# Nanobody design against a Legionella coiled-coil protein

The target is a coiled-coil protein from Legionella: MPEGLFKCAYDDNPESYIQEIRSDLLVLNENTNANSVQFLASRIARKINVLVCLCQLHEKKIPQSYTASLTIQTLATRQQWLQQLEHKIHSLEEQKQSLARRLTECLKRSPRDDQAILILQKDLGELEKQITLAKETEKKMTS

The starting nanobody (both chains are numbered sequentially, with no antibody scheme): DVQLVESGGGLVQPGGSLRLSCAASESINDDTTMAWYRQGPGEQRELVAVILGPDQPSYADSVKGRFTISRDNAKNMVYLLMSNLRPEDTAVYYCNRISQDPWGQGTQVTVSS

Structure prediction before any mutation:
């Protein structure tokens, strides 16, 4: 479970958070850009933490069948998110290998194409940073 | 961000060898692509070697066959073994992540003819 609970209020609507997460998951599934994947992963994680908070807040104040249903939906939503994020991280790692091969080819050429090397370095570095952040988000949600 | 400290430079004769070291302040792992750069007098800093993953090195044409990049993640170290040094290798050598965090002070290599 994530470290530290986010604040939630009794009148927060869990169905609204579930719907927002579903929308974010659709956008995540369509994205190939590393910055967008990392951003969406973090945003979905925060909303899942709110759902966990709501499950705990409502446990003693709402009929047990409703609370059990909300808990099941929250767990299913987290599992779907983890599966999709894992697939996206793998896709980003393949993009990283493709950029690395292109950088290797540019380094071998004579004369050097310094502009291409600069662009590939920047792109590889940014991609690597976003992959690391996405993996950290995944790890926090599985512990 | 990761702080990087280069060492191992010095004065050598042409044909000599040096081993440069780079100590990272934080854990590095195989997901972190590390690189060595150099900057000669009045020149721009240039990429000379990169290592992707545990054992995928690549080298600029000017140093291929003479330089070897390696990493030891357990010690948070990256190395550059330089062999058959030439006067044109004279430069300040820098280590960095490929994302180009703030540069360290570098280590001076001087190949005296």
């Amino acid at each position: 479970m994530p470290e530290g609970l986010f604040k939630c209020a009794y009148d927060d609507n869990p169905e609204s958070y579930i719907q927002e997460i579903r929308s974010d998951l659709l956008v995540l599934n369509e994205n190939t850009n590393a910055n967008s994947v990392q951003f969406l992963a973090s945003r979905i994680a925060r909303k899942i933490n709110v759902l966990v908070c709501l499950c705990q807040l409502h446990e003693k104040k709402i009929p047990q069948s409703y609370t059990a249903s909300l808990t099941i939906q929250t767990l299913a939503t987290r599992q779907q998110w983890l599966q999709q994020l894992e697939h996206k991280i793998h896709s980003l790692e393949e993009q990283k290998q493709s950029l690395a091969r292109r950088l290797t080819e540019c380094l071998k050429r004579s004369p050097r194409d310094d502009q291409a090397i600069l662009i590939l370095q920047k792109d590889l570095g940014e991609l690597e940073k976003q992959i690391t952040l996405a993996k950290e988000t995944e790890k926090k949600m599985t512990s | 961000d990761v702080q990087l400290v280069e060492s191992g430079g010095g004065l050598v004769q042409p044909g000599g060898s040096l081993r440069l070291s780079c100590a990272a302040s934080e854990s590095i792992n195989d997901d972190t692509t590390m690189a060595w750069y150099r900057q000669g007098p009045g020149e721009q800093r240039e990429l000379v070697a990169v290592i992707l993953g545990p054992d995928q090195p690549s080298y600029a044409d000017s140093v291929k066959g003479r330089f070897t990049i390696s990493r030891d993640n357990a010690k948070n170290m990256v190395y550059l073994l330089m062999s058959n040094l030439r006067p044109e290798d004279t430069a300040v050598y820098y280590c960095n992540r490929i994302s180009q965090d703030p540069w360290g002070q570098g280590t001076q290599v001087t190949v005296s003819s």

Every structure and binding outcome here is a prediction, not a measurement.

## The CDR loops against the target's helices

Step 1 is D31K/I98T. The binder's D31, in CDR1, forms a salt bridge with the target's K135 and a backbone hydrogen bond to K96, and sits near the like-charged E93. I98, in CDR3, packs against the target's Q121 and L124. In the model, this form performs far worse than the starting design and has no reliable pose. A lysine facing two target lysines could be repelled, and threonine offers less hydrophobic surface, but the two effects can't be separated.

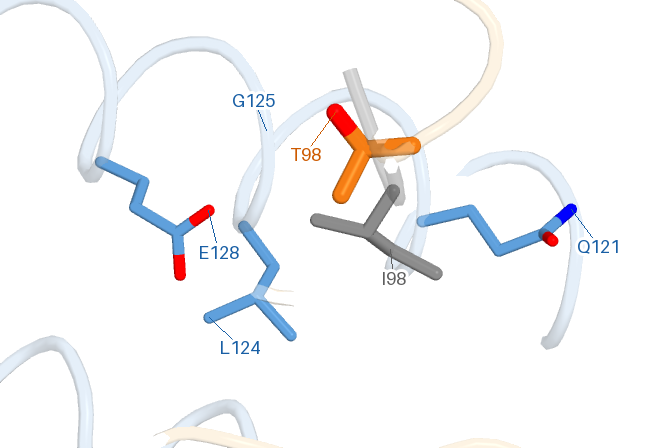
I98T laid onto the starting pose near Q121, L124, G125 and E128, with the old side chain gray, the new one orange and target residues blue. Dashes in these pictures mark polar contacts in a single prediction; only those that persist from model to model count as bonds in the text.

Step 2, D31G/I98L, changes the same two residues, facing the target's K135 and L124 respectively. Per the model, it probably impairs recognition, and the binder's placement is again uncertain. Leucine keeps the hydrophobic bulk, so I suspect glycine more: it removes a side chain and may loosen CDR1.

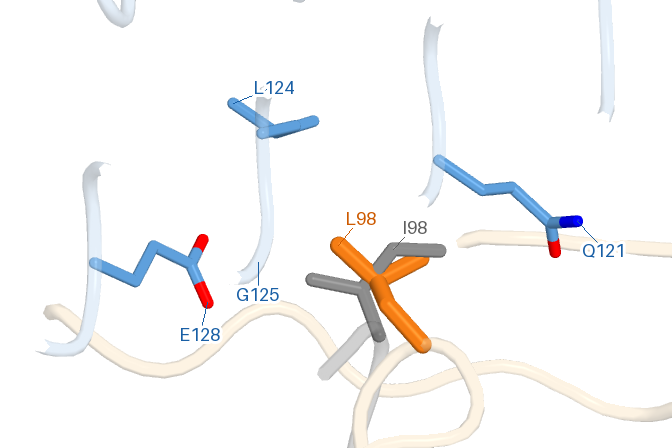
I98L beside the target's Q121, L124, G125 and E128.

Step 3 is Q56R/S99A. Q56, in CDR2, grazes the target's Q97, while S99, in CDR3, rests against G125. Should the binder carry both mutations, its predicted affinity falls. With no dependable pose, contacts can't explain why, and the starting design stays in place.

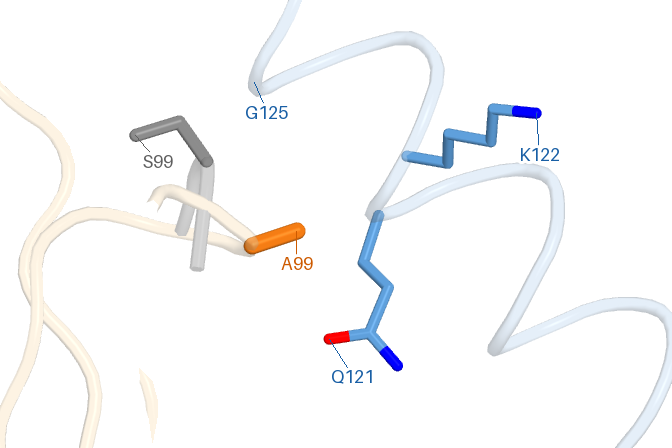
S99A near the target's Q121, K122 and G125.

## CDR2 and the surface from A100 to L107

Step 4 is S58A/Y59Q, both in CDR2. S58 packs against the target's T104 and hydrogen bonds to it, while Y59 only brushes L107. The calculations indicate that the pair favors complex formation, and it becomes the best design so far. A58 still packs against T104, Q59 lightly touches L107 and K108, and the binder's framework residue E46 loses its salt bridge to R112. The contacts don't explain the gain, but they suggest that the hydrogen bond to T104 is dispensable.

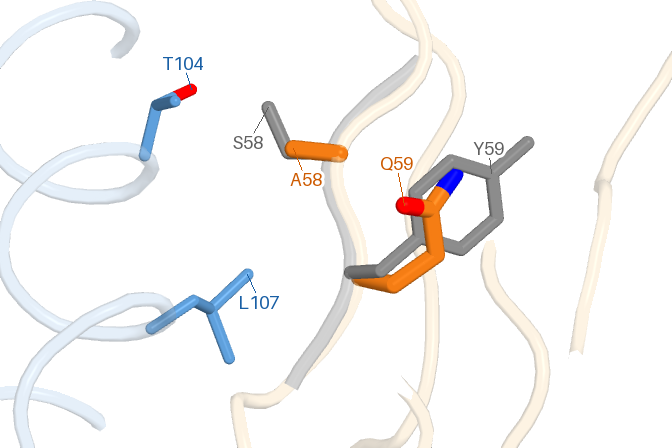
S58A/Y59Q beside the target's T104 and L107.

Step 5 is L52F alone, at a CDR2 residue that packs against the target's A100. Predicted affinity increases relative to the best design so far, and F52 is carried forward. The ring reaches L103 and L124 as well as A100, probably covering a hydrophobic patch that leucine only partly fills. Elsewhere, the binder's L47 gains packing on L103, Q56 hydrogen bonds to Q97 and the E46 salt bridge returns, while S99 leaves G125.

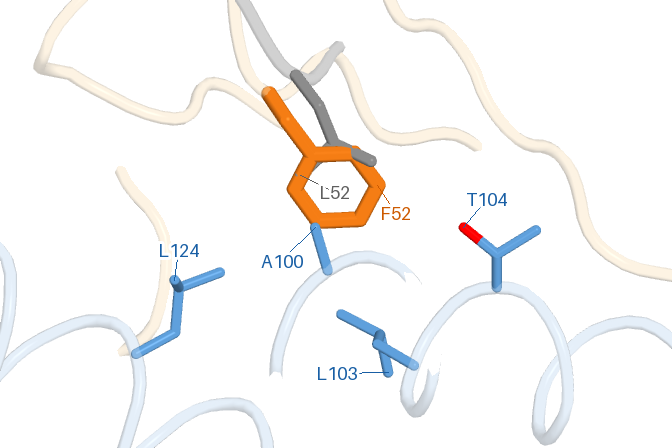
L52F with the target's A100, L103, T104 and L124.

## The CDR1 edge and the hydrophobic patch

Step 6 is D30N/I98L. D30, in CDR1, makes only glancing contact with the target's K96, and I98 packs against Q121 and L124. This form is predicted to perform on a par with the best design so far, and is not kept. N30 still grazes K96, and L98 holds L124 but not Q121. Leucine seems tolerable here, which points toward D31G in step 2, although the background has since changed.

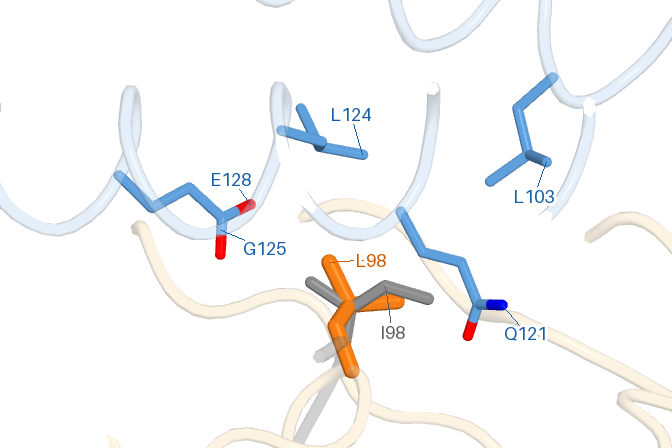
I98L among the target's L103, Q121, L124, G125 and E128.

Step 7 is T32K, at a CDR1 residue in light contact with the target's K96 and E128. Per the model, it probably leaves recognition intact, so T32 stays. The lysine skims the same residues plus T132, without forming a salt bridge to E128. A nearby opposite charge apparently offers little unless the side chains actually pair.

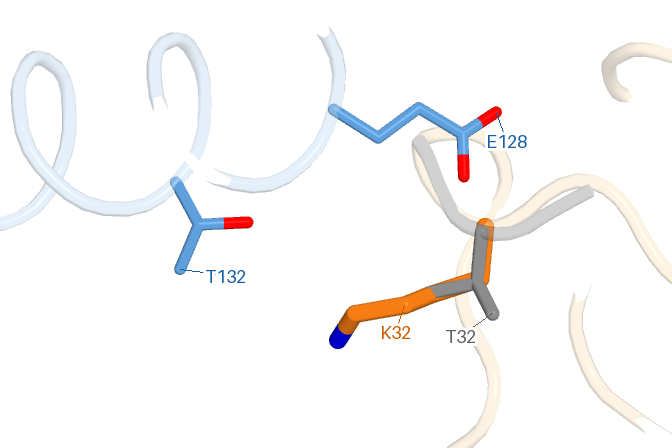
T32K near the target's E128 and T132.

Step 8 is F52Q/A58V. F52 covers the target's A100, L103 and L124, and A58 sits against T104. With both mutations, affinity is expected to fall. Q52 keeps only A100, while V58 adds L107. The binder's V50 and S99 gain packing on L107 and G125, but D31 stops packing on K135 and Q56 loses its hydrogen bond. Uncovering the two target leucines is the likeliest cost, consistent with step 5, though valine may contribute.

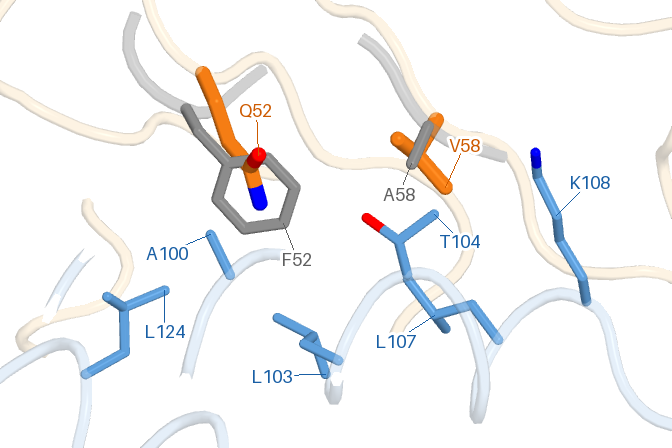
F52Q/A58V with the target's A100, L103, T104, L107, K108 and L124.

Step 9 is D30S/D31S. D30 grazes the target's K96, while D31 packs and pairs with K135, bonds to K96 through the backbone and lies near E93. The calculations indicate that the pair is neutral toward complex formation, and it is not adopted. S30 makes no lasting contact, S31 keeps only the backbone bond, and S99 regains G125. Relief of repulsion from E93 may offset the lost salt bridge, so that bridge alone is unlikely to explain steps 1 and 2.

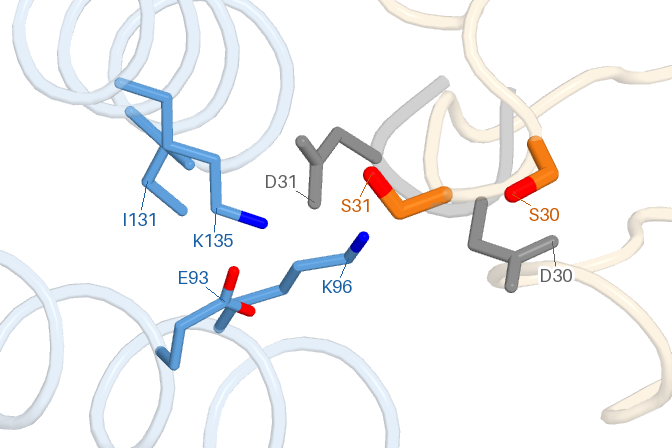
D30S/D31S near the target's E93, K96, I131 and K135.

Step 10 is D30G/V50P. D30 has only its slight contact with the target's K96, and V50, at the start of CDR2, just reaches L107. Modelled affinity decreases compared with the best design so far. P50 packs against L107, G30 has no stable contact, and D31 moves away from E93 and stops packing on K135. The cause may lie in the backbone, since proline restricts it and removes an amide hydrogen, while glycine makes it more flexible.

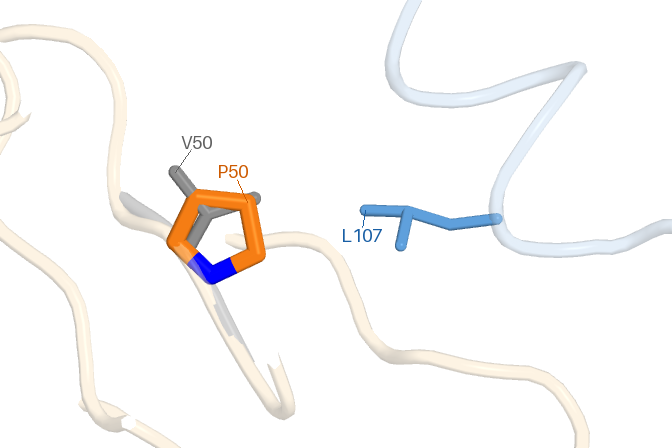
V50P next to the target's L107.

## Contacts from Q97 to E128

Step 11 is Q56L/I98N. Q56 hydrogen bonds to the target's Q97, and I98 packs against Q121 and L124. This form performs far worse in the prediction than the best design so far, with no trustworthy pose. Leucine can't make Q56's hydrogen bond, and asparagine puts a polar group against L124. Both variants with a polar residue at 98 fare very badly, though each carries a second mutation.

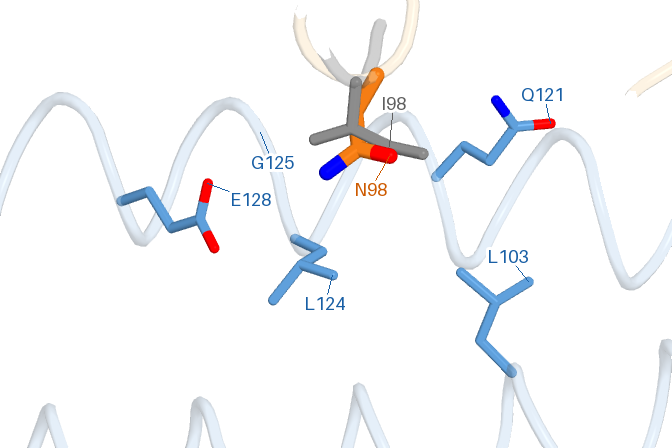
I98N near the target's L103, Q121, L124, G125 and E128.

Step 12 is F52I/A58R, replacing the ring on the target's A100, L103 and L124 and the methyl group against T104. Per the model, it probably impairs recognition severely, and no convincing pose emerges. Isoleucine likely lacks the ring's reach, and arginine may be too bulky beside T104 or repelled by the target's K108.

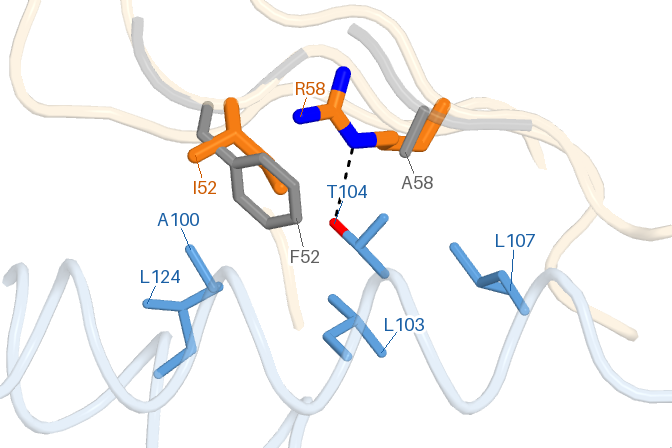
F52I/A58R with the target's A100, L103, T104, L107 and L124.

Step 13 is Q100E, at a CDR3 residue that only brushes the target's K129. Should the binder carry it, predicted affinity holds steady, so Q100 is retained. E100 grazes the target's K122 instead and forms no salt bridge, presumably too loose a contact to matter.

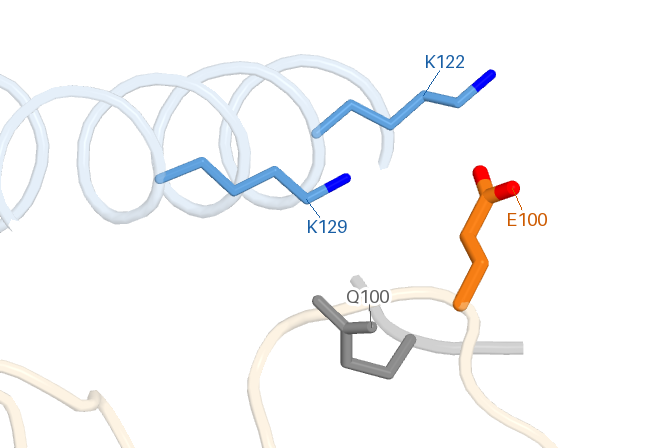
Q100E near the target's K122 and K129.

Step 14 is T33L/S99G. T33, in CDR1, packs against the target's L124 and hydrogen bonds to E128 through both backbone and side chain. S99 now rests against Q121. The calculations indicate that the pair strongly disfavors complex formation, leaving the pose unresolved. Leucine has no hydroxyl to offer E128 and may crowd it, while glycine could also loosen CDR3.

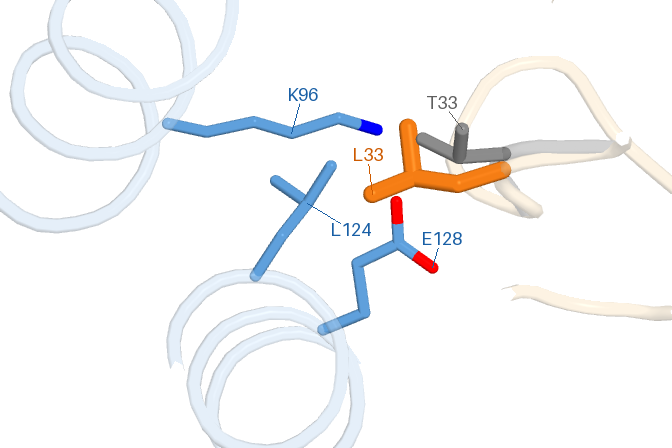
T33L laid onto the earlier design's pose near the target's K96, L124 and E128.

Step 15 is T32I/T33S. T32 lightly touches the target's K96 and E128, and T33 has its L124 packing and two bonds to E128. Predicted affinity increases over the best design so far, and both mutations are kept. S33 preserves both hydrogen bonds but gives up L124, I32 remains peripheral, and the binder's D31 gains packing on I131. CDR1 may settle more snugly, though neither mutation can take the credit alone.

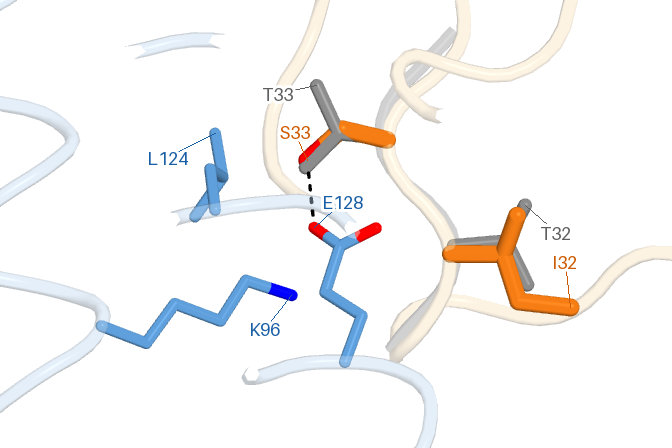
T32I/T33S beside the target's K96, L124 and E128.

## The assembled interface

The best design overall carries T32I/T33S/L52F/S58A/Y59Q. It is predicted to bind far better than the start, with a confidently modelled interface.

Its sequence: DVQLVESGGGLVQPGGSLRLSCAASESINDDISMAWYRQGPGEQRELVAVIFGPDQPAQADSVKGRFTISRDNAKNMVYLLMSNLRPEDTAVYYCNRISQDPWGQGTQVTVSS

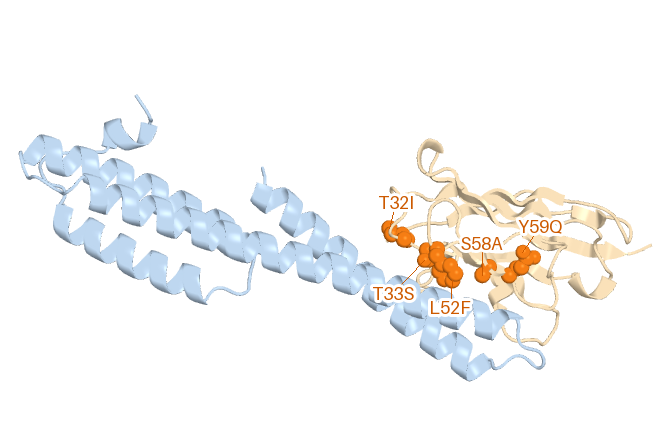
The whole final complex, with the target pale blue, the binder pale orange and side chains that differ from the start as orange spheres.

For this target, the predictions favor hydrophobic coverage of its helices, flanked by hydrogen bonds. The clearest preference is phenylalanine at binder position 52, spanning the target's A100, L103 and L124. They also favor isoleucine or leucine at 98 against L124, a small hydroxyl side chain at 33 for E128, a small residue at 58 against T104, and glutamine at 56 for Q97, although those readings come from paired mutations.

The binder's framework contributes too: Y37 bonds to the target's Q121, L47 packs against L103, L107 and Q121, E46 pairs with R112, and D61 makes a backbone bond to L107. None of these four was varied. Binder positions 30, 32 and 100 tolerate some change, and serine appears able to replace D31.

The predictions argue against smaller or polar residues at 52, polar ones at 98, lysine at 31, leucine at 33 and arginine at 58. Every variant introducing glycine or proline also fares worse, and placing a charge loosely near an opposite one brings no predicted gain.